# Shaping an antibody Fv against cerato-platanin

Our target is cerato-platanin from Boletales.

Target sequence: MKFTTVFVALATFSLHAFALNGPVEVTYNTIYDNPDTPLSATACSNGDNGLQTKGFQTLGDLPTFPFVGGIPGLTWNSPYCGSCWQLSYTSGTTTNTVYVTAVDGAWSFNLSQEAMDTLTGGLAVEKGTVTAVATQVDPSVCGM

Starting Fv, with heavy chain (HC) and light chain (LC) each numbered sequentially: VH: EVQLVQSGPELKKPGASVKVSCKASGYTFTFGTINWVRQAPGQGLEWMGWILVGIGKPTYADDFKGRFVFSLDTSVSTAYLQISSLKAEDTAVYYCERGRYFENWGQGTLVTVSS VL: DIQVTQSPSSLSASVGDRVTITCITSTDVIGSRNWYQQKPGKVPKLLISGITRLQPGVPSRFSGSGSGTDFTLTISSLQPEDVATYYCLQTFAGIATFGQGTKVEIK

Predicted starting complex, target first:
Amino acid sequence: MKFTTVFVALATFSLHAFALNGPVEVTYNTIYDNPDTPLSATACSNGDNGLQTKGFQTLGDLPTFPFVGGIPGLTWNSPYCGSCWQLSYTSGTTTNTVYVTAVDGAWSFNLSQEAMDTLTGGLAVEKGTVTAVATQVDPSVCGM
Amino acid sequence: EVQLVQSGPELKKPGASVKVSCKASGYTFTFGTINWVRQAPGQGLEWMGWILVGIGKPTYADDFKGRFVFSLDTSVSTAYLQISSLKAEDTAVYYCERGRYFENWGQGTLVTVSS
Amino acid sequence: DIQVTQSPSSLSASVGDRVTITCITSTDVIGSRNWYQQKPGKVPKLLISGITRLQPGVPSRFSGSGSGTDFTLTISSLQPEDVATYYCLQTFAGIATFGQGTKVEIK
């Protein structure tokens, strides 16, 4: 008779933002530059974790607008709705750091063009895609 | 075309109250923000805070926590700045502003506080 | 709150001169970093948003640059119509701070 001892369950699924923390692709979409873009058109619309449920209606209502965007793995009603992300981009000896509020799902950190230009020193259109370092921070840093 | 039209100049004595109005047109006044900015005579611009139109939530700069109150009446597309217990140093032009980059300004309202 | 120090407080230059105005923030955290022009008796006008983005209808002699805690407005060739007071703005997380202003005159 084989007796398998149950370990005290330490298998918490770390939903690692680790796939998000560290080197990430950054892209842009000008839909996130529009203050009138409705949150109903994003993955962070309704639901208990949605941003409409918290009283926001458009991107322009968010404290960090236009520093907003989509992030990988965020789906409808994700607990990542309204999360705050530090992005750091280094070119040569210059490092720029921005904070963005997650409002949508995307394949990359898909930002407003202004946020990506600020991150890259004006290279959003020229590059189309860059690699930056992402770190999730407390939502209060984005005024959430 | 976005327009913000403010109420006319006010002359007040110390200790009185004033309510400045800012009527919006040319966009849907159900979401977005209204900022309030002060400019004392011969001085620079000071951000006083903002109000989220969709939920009516104000945020005040540290120097403007207290006697300054932002409010809305969305039925008439109007934001308000109320200043209580007026002091001589409250003499200024008060601007309302709407836009993601402070790009749509009201014409300003001069409030003069003198004995 | 974020502190912003704008310099110089005033300057006087000749037509055609290159003019530079600098703002230094208390933080390298970046929100919007904008530049405004205000002529006497007028409301402020946005010139540049997001450090470098020139607004429509603004002459190309205006440009912005910056990184870290510093950002700069440059007028490559000062014109008579550029006589105004210029303000920088730093925003972060729903908090905004104007610089103190720079009065630009023609000598």

All the structures and outcomes that follow are computed predictions, and none has been checked by experiment.

## The heavy chain's CDR-H1 and CDR-H2

We begin in CDR-H2 with HC p.Leu52Met, which is predicted to leave binding about where it is. The leucine rests against Phe56 and Asp61 of the target, while methionine keeps only the Phe56 contact. Both side chains are hydrophobic and similar in size, which may be why the exchange matters so little. The starting design remains the current lead, the design on which we make the next edit and against which we judge it.

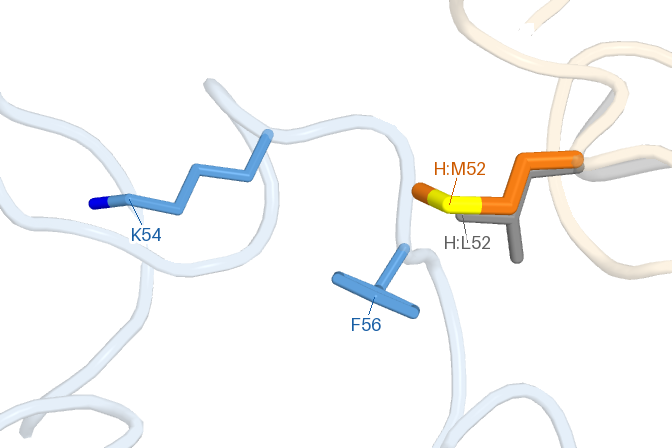
HC p.Leu52Met near target Lys54 and Phe56, with the old binder laid onto the new pose, the old side chain in gray, the new one in orange and target residues in blue. Only one of the repeated predictions is pictured each time, with dashes for its possible hydrogen bonds; some don't hold up in repeat predictions, and the text doesn't count them.

Next comes HC p.Phe31Ser + p.Ile55Arg, a pair that is expected to enhance affinity. In CDR-H1, the phenylalanine lies against target Gln57 and Thr58. Serine stays with Gln57 and now meets Asp61, forming a hydrogen bond to it. In CDR-H2, isoleucine touches target Gly55, whereas arginine leans on Lys54. Polar side chains plausibly suit this largely polar stretch, though we cannot divide the credit between them. Both edits go into the current lead.

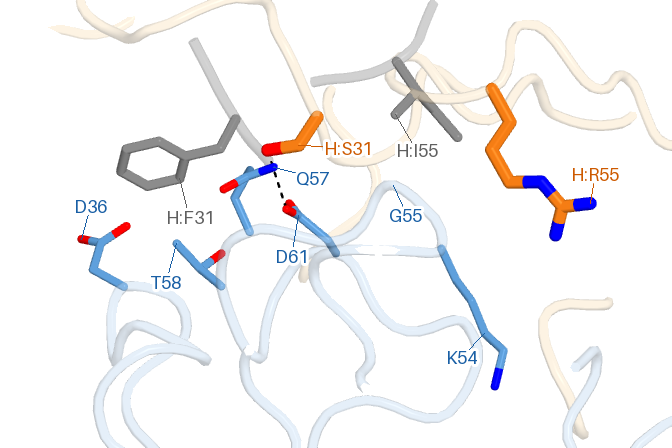
HC p.Phe31Ser + p.Ile55Arg with target Asp36, Lys54, Gly55, Gln57, Thr58 and Asp61.

## The light-chain loops

Let's cross to CDR-L2, where LC p.Ile51Phe is neither favored nor disfavored by the calculation. Isoleucine only grazes Thr118, a helical residue of the target, and the larger ring settles properly against it. So a closer contact does not necessarily bring a predicted gain. We keep the isoleucine.

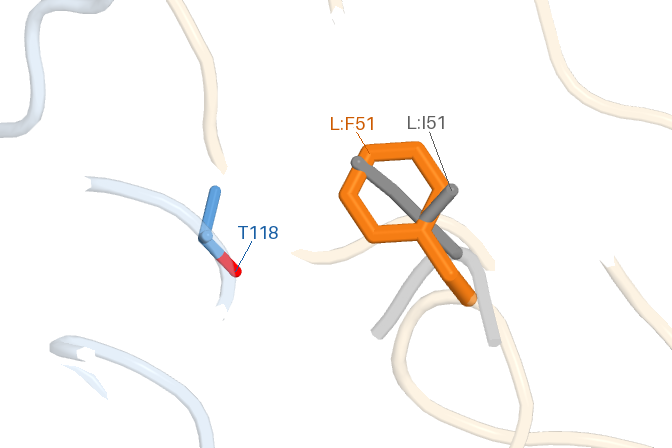
LC p.Ile51Phe beside target Thr118.

In CDR-L1, LC p.Ser32Tyr is predicted to impair binding severely. The serine forms a hydrogen bond with target Glu114. With tyrosine, the complex cannot be modelled with confidence, so we have no trustworthy new contacts to examine. Tyrosine also has a hydroxyl, but carries it at the end of a long, rigid ring, and a reasonable guess is that there is no room for it. Serine stays.

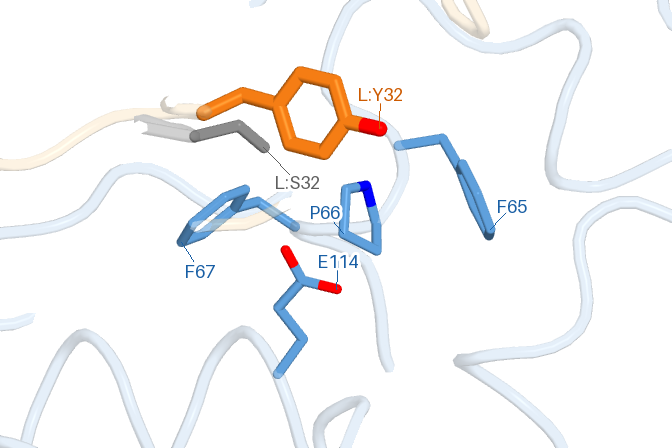
LC p.Ser32Tyr with target Phe65, Pro66, Phe67 and Glu114.

Now take LC p.Phe92Leu, in CDR-L3: it is expected to enhance affinity greatly. Both side chains sit against target Tyr99, and the differences appear elsewhere. LC Val29 picks up target Val98, while HC Tyr101 leaves target Pro66 and LC Ser32 gives up its hydrogen bond to Glu114, which is evidently dispensable. Perhaps the smaller leucine lets the light chain seat more closely on the target's strand, although these contacts hardly account for so large a gain. This becomes the current lead.

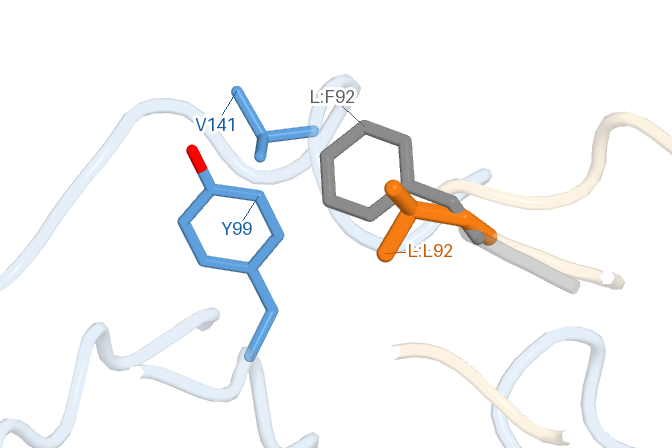
LC p.Phe92Leu next to target Tyr99 and Val141.

Back in CDR-L1, LC p.Val29Ile is disfavored by the calculation. Valine spans Thr97, Val98 and Tyr99 on the target's strand. Isoleucine holds on to Thr97 and Tyr99 but misses Val98, and across the interface HC Tyr101 regains target Pro66. Notice that this partly reverses the shift we have just seen, as if the extra carbon were nudging the light chain off its seat. We stay with valine.

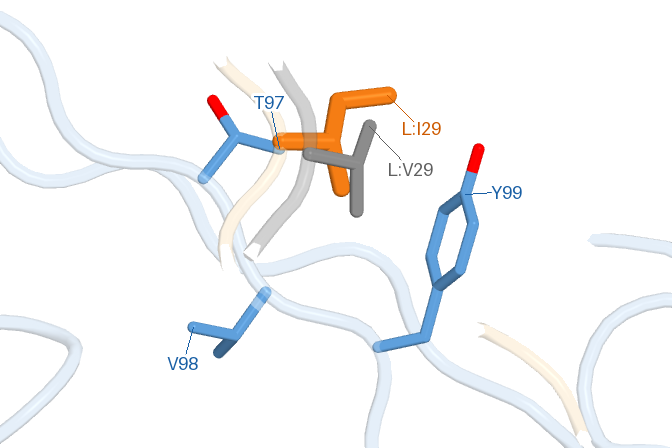
LC p.Val29Ile along target Thr97, Val98 and Tyr99.

## CDR-H3 and the neighboring light-chain loops

The next trial edits CDR-H3 and CDR-L3 together, with HC p.Arg100Trp + LC p.Ala93Val, and is expected to reduce affinity sharply. In the current lead, HC Arg100 lies against target Pro35 and Gly60 and forms a salt bridge with Asp36. Tryptophan contacts Pro35 and Phe65, but has no charge to offer the aspartate. At LC position 93, alanine's contact with target Val141 gives way to valine's with Cys142, and elsewhere HC Arg55 gains target Phe56. The missing salt bridge is a natural suspect, but either edit could be responsible. Neither is kept.

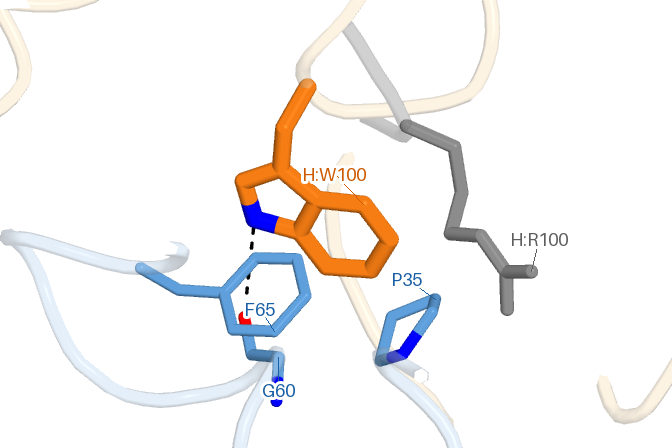
HC p.Arg100Trp with target Pro35, Gly60 and Phe65, the old binder superimposed on the new pose.

One residue further along CDR-L3, LC p.Gly94Asp is strongly disfavored by the calculation. Glycine brushes target Pro63, Cys142 and Gly143, whereas aspartate finds no lasting partner. The effects travel: hydrogen bonds appear from HC Arg100 to the backbone of target Pro63 and between the LC Gly68 backbone and target Asn96. Meanwhile HC Tyr101 trades target Pro35 for Pro66, and HC Arg55 loses target Lys54. The loop may need glycine's small size or backbone freedom to approach the target, and the glycine remains.

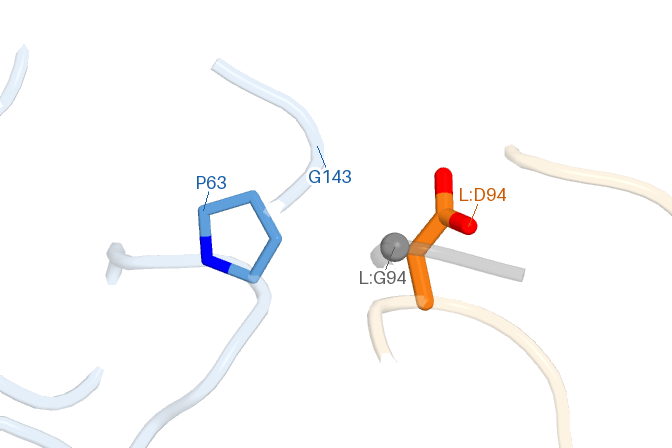
LC p.Gly94Asp near target Pro63 and Gly143.

What about LC p.Ala93Arg, next door? It is predicted to impair binding substantially. Alanine touches target Val141, while arginine lies against Tyr99 and hydrogen-bonds to it. At the same time, LC Val29 loses target Val98. One reading is that the long, charged side chain makes its new bond at the expense of the fit along the strand. The current lead keeps its alanine.

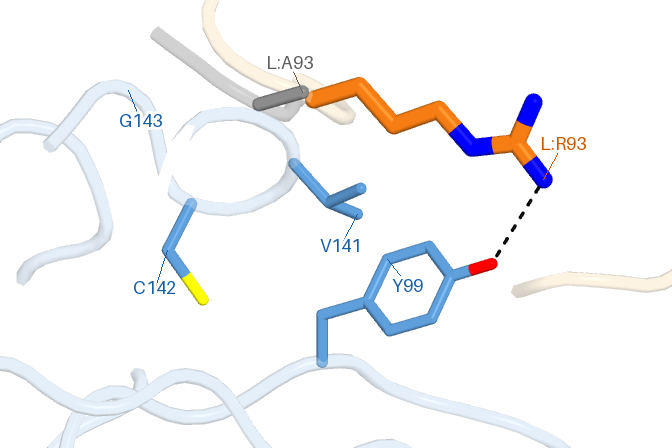
LC p.Ala93Arg among target Tyr99, Val141, Cys142 and Gly143.

A double edit in CDR-L1, LC p.Val29Asp + p.Ser32Asn, is expected to reduce affinity by a wide margin. Beforehand, the valine covers target Thr97, Val98 and Tyr99, and the serine just skims Pro66, Phe67 and Glu114. Afterward, the Fv has no reliable placement on the target. Putting a charge where a hydrophobic side chain was packed could well be costly, but we cannot separate that from the effect of the asparagine. Both edits are set aside.

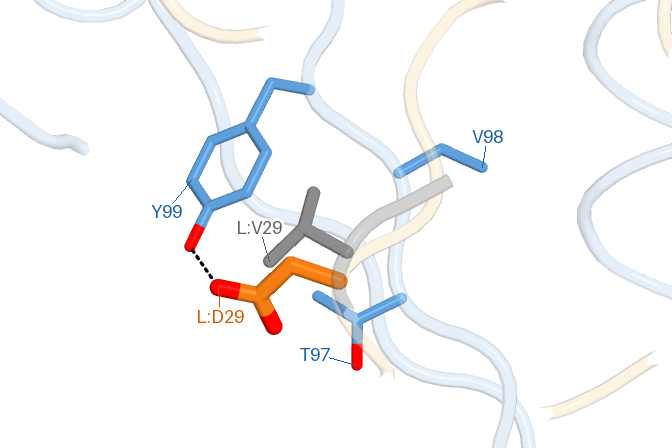
LC p.Val29Asp with target Thr97, Val98 and Tyr99.

We return to CDR-H3 for HC p.Arg100Asp, which is heavily disfavored by the calculation. The arginine contacts target Pro35 and Gly60 and pairs with Asp36. The aspartate variant's pose is too uncertain to interpret, so we can only reason from chemistry: a short, negative side chain cannot make that salt bridge and may be repelled by the acidic surface. The tryptophan trial also fits a need for positive charge here. Arginine is retained.

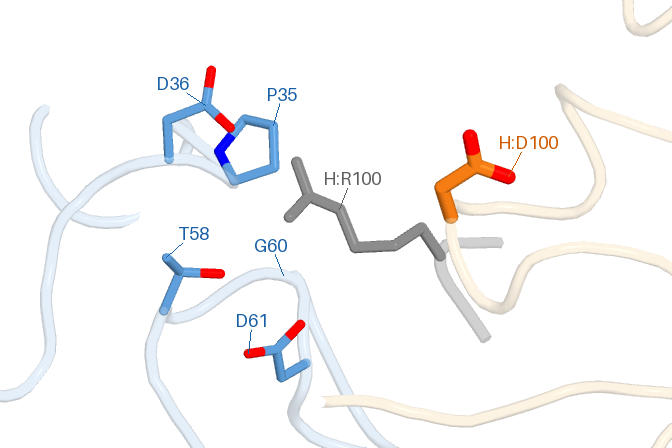
HC p.Arg100Asp with target Pro35, Asp36, Thr58, Gly60 and Asp61.

At the adjacent position, HC p.Tyr101Arg is predicted to improve binding. Tyrosine rests on target Pro35 and Phe65, and arginine instead forms a salt bridge with Glu114, on a target helix. Its neighbor HC Arg100 takes up Phe65 and hydrogen-bonds to the backbone of target Pro63, while LC Ala93 gains target Cys142. The design seems to acquire a charge pair without leaving Phe65 uncovered. We carry this forward as the current lead.

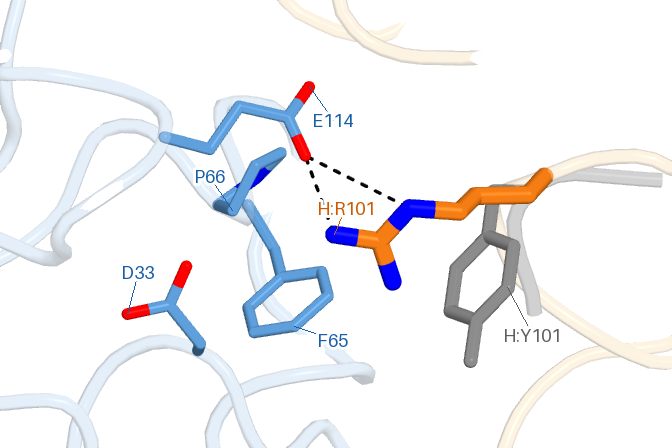
HC p.Tyr101Arg with target Asp33, Phe65, Pro66 and Glu114, the old binder overlaid on the new pose.

## The heavy chain along target residues 54 to 61

In CDR-H2, HC p.Arg55Leu is expected to reduce affinity markedly. Arginine by now sits against target Gly55, and leucine contacts Lys54 instead. HC Leu52 loses target Asp61, although HC Ser31 gains a hydrogen bond to it. HC Arg100 also shifts, abandoning target Phe65 and the Pro63 backbone to lie against Pro35 and bond to its backbone. A long, polar side chain may position this loop better than a branched hydrophobic one, which would also fit the earlier move away from isoleucine. We keep arginine.

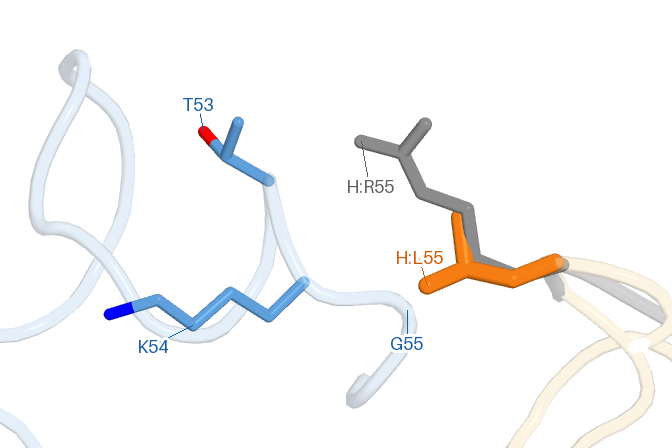
HC p.Arg55Leu near target Thr53, Lys54 and Gly55, with the old binder laid onto the new pose.

With HC p.Gly32Gln, in CDR-H1, predicted affinity is essentially unchanged. Glycine uses its backbone to hydrogen-bond with target Asp61. Glutamine instead lies against target Pro35 and bonds to its backbone, as well as to Asp36 and Thr58. The backbones of HC Ser31 and LC Gly50 gain bonds to target Thr58 and Glu114, respectively, while HC Ser31 loses Gln57 and HC Arg100 loses Gly60. The new bonds may merely repay the lost contacts and the cost of stripping water from polar groups. Glycine stays.

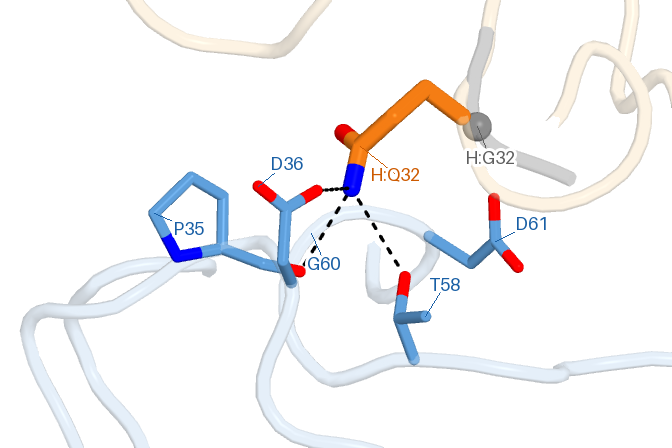
HC p.Gly32Gln among target Pro35, Asp36, Thr58, Gly60 and Asp61.

## The light chain's CDR-L2 and CDR-L1

Over in CDR-L2, LC p.Thr52Phe is favored by the calculation. Threonine makes no consistent contact with the target, but phenylalanine reaches Gly121 and Gly122 in a target loop. Glycines leave their backbone exposed, which plausibly gives a flat ring a good surface to lie on. The gain comes even though LC Arg53 loses a salt bridge with target Glu114. The edit joins the current lead.

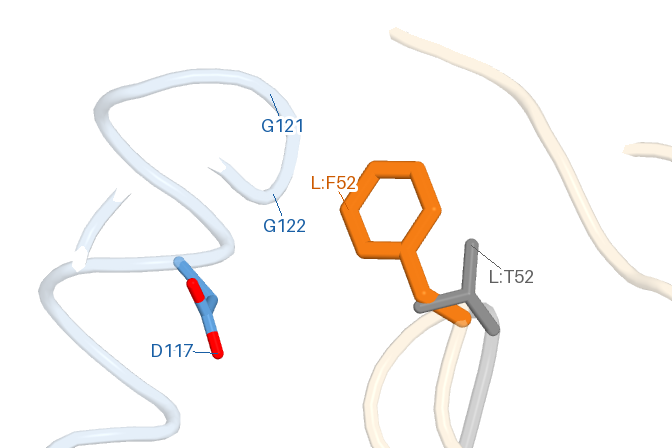
LC p.Thr52Phe with target Asp117, Gly121 and Gly122.

The CDR-L1 edit LC p.Val29Asn is predicted to impair binding. Where valine contacts target Thr97, Val98 and Tyr99, asparagine retains only Tyr99. Its polar amide is probably a poorer match for this patch of strand. Taken with the isoleucine trial, this suggests that both shape and hydrophobicity matter here, and valine keeps its place.

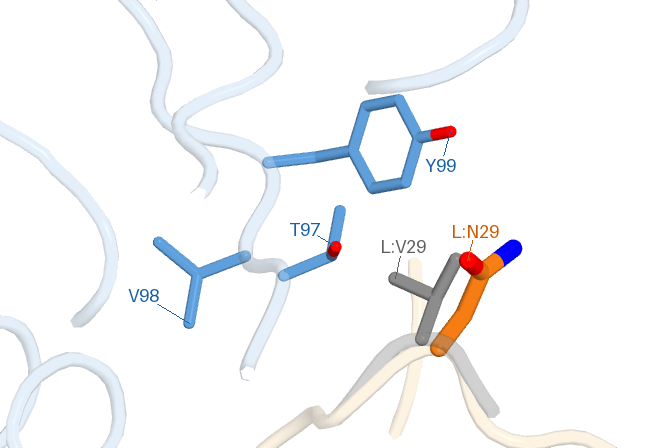
LC p.Val29Asn beside target Thr97, Val98 and Tyr99.

In CDR-L2, LC p.Ile51Val is expected to reduce affinity. Isoleucine makes glancing contact with target Thr118, and the shorter valine has no stable contact at all. Since phenylalanine was tolerated earlier, the position may need a minimum reach, though so faint a contact is a thin explanation. Isoleucine remains.

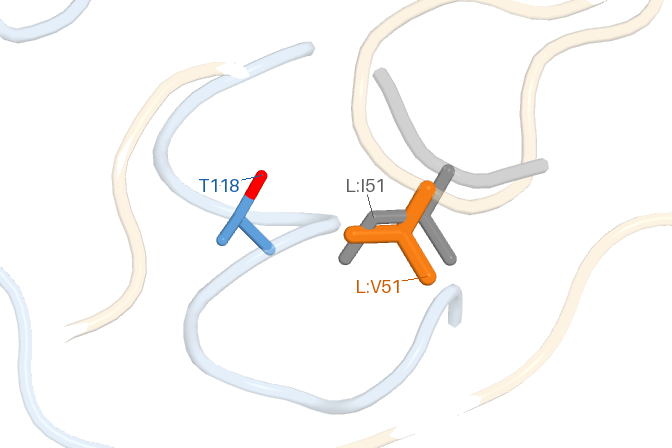
LC p.Ile51Val next to target Thr118.

## The interface as a whole

The best design overall carries HC p.Phe31Ser + p.Ile55Arg + p.Tyr101Arg and LC p.Thr52Phe + p.Phe92Leu. Together these edits are predicted to improve binding greatly over the starting Fv, and the interface is modelled with confidence.

Final sequence: VH: EVQLVQSGPELKKPGASVKVSCKASGYTFTSGTINWVRQAPGQGLEWMGWILVGRGKPTYADDFKGRFVFSLDTSVSTAYLQISSLKAEDTAVYYCERGRRFENWGQGTLVTVSS VL: DIQVTQSPSSLSASVGDRVTITCITSTDVIGSRNWYQQKPGKVPKLLISGIFRLQPGVPSRFSGSGSGTDFTLTISSLQPEDVATYYCLQTLAGIATFGQGTKVEIK

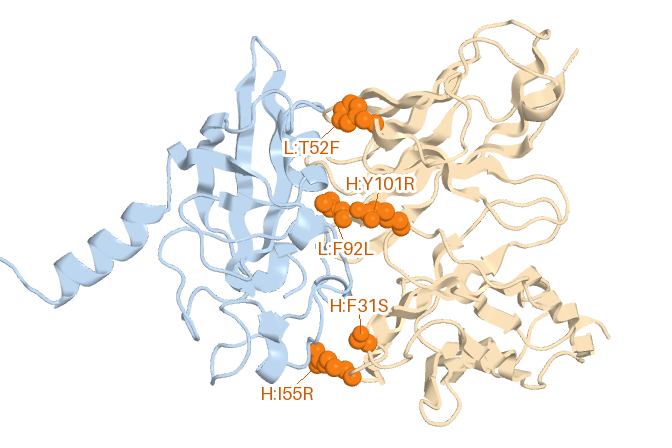
The whole final complex, with the target in pale blue, the binder in pale orange and the side chains that differ from the start as orange spheres.

So what does this target want from a binder? On the heavy chain, the predictions favor a positively charged CDR-H3. HC Arg98 pairs with target Asp36 and HC Arg101 with Glu114, while HC Arg100 covers Phe65 and bonds to the backbone of Gly60, Leu62 and Pro63. They also favor HC Arg55 beside target Lys54 and Gly55, accompanied by HC Ser31, whose own contribution is never isolated. HC Gly32 and Leu52 meet target Asp61, and tolerate glutamine and methionine, respectively.

On the light chain, the predictions favor compact hydrophobic side chains around the target's strand: LC Val29 on Thr97 to Tyr99, and leucine over phenylalanine at LC position 92. LC Ile30, never edited, adds a backbone hydrogen bond with target Thr97. Small residues are preferred at LC Ser32, Ala93 and Gly94. An aromatic ring pays off at LC position 52, over target Gly121 and Gly122.

The predictions argue against removing the arginine at HC position 55 or 100, putting bulk or charge at those small light-chain positions, replacing LC Val29 with something larger or polar, and shortening LC Ile51. Throughout, a new hydrogen bond or a closer contact has to be weighed against what it displaces elsewhere in the interface.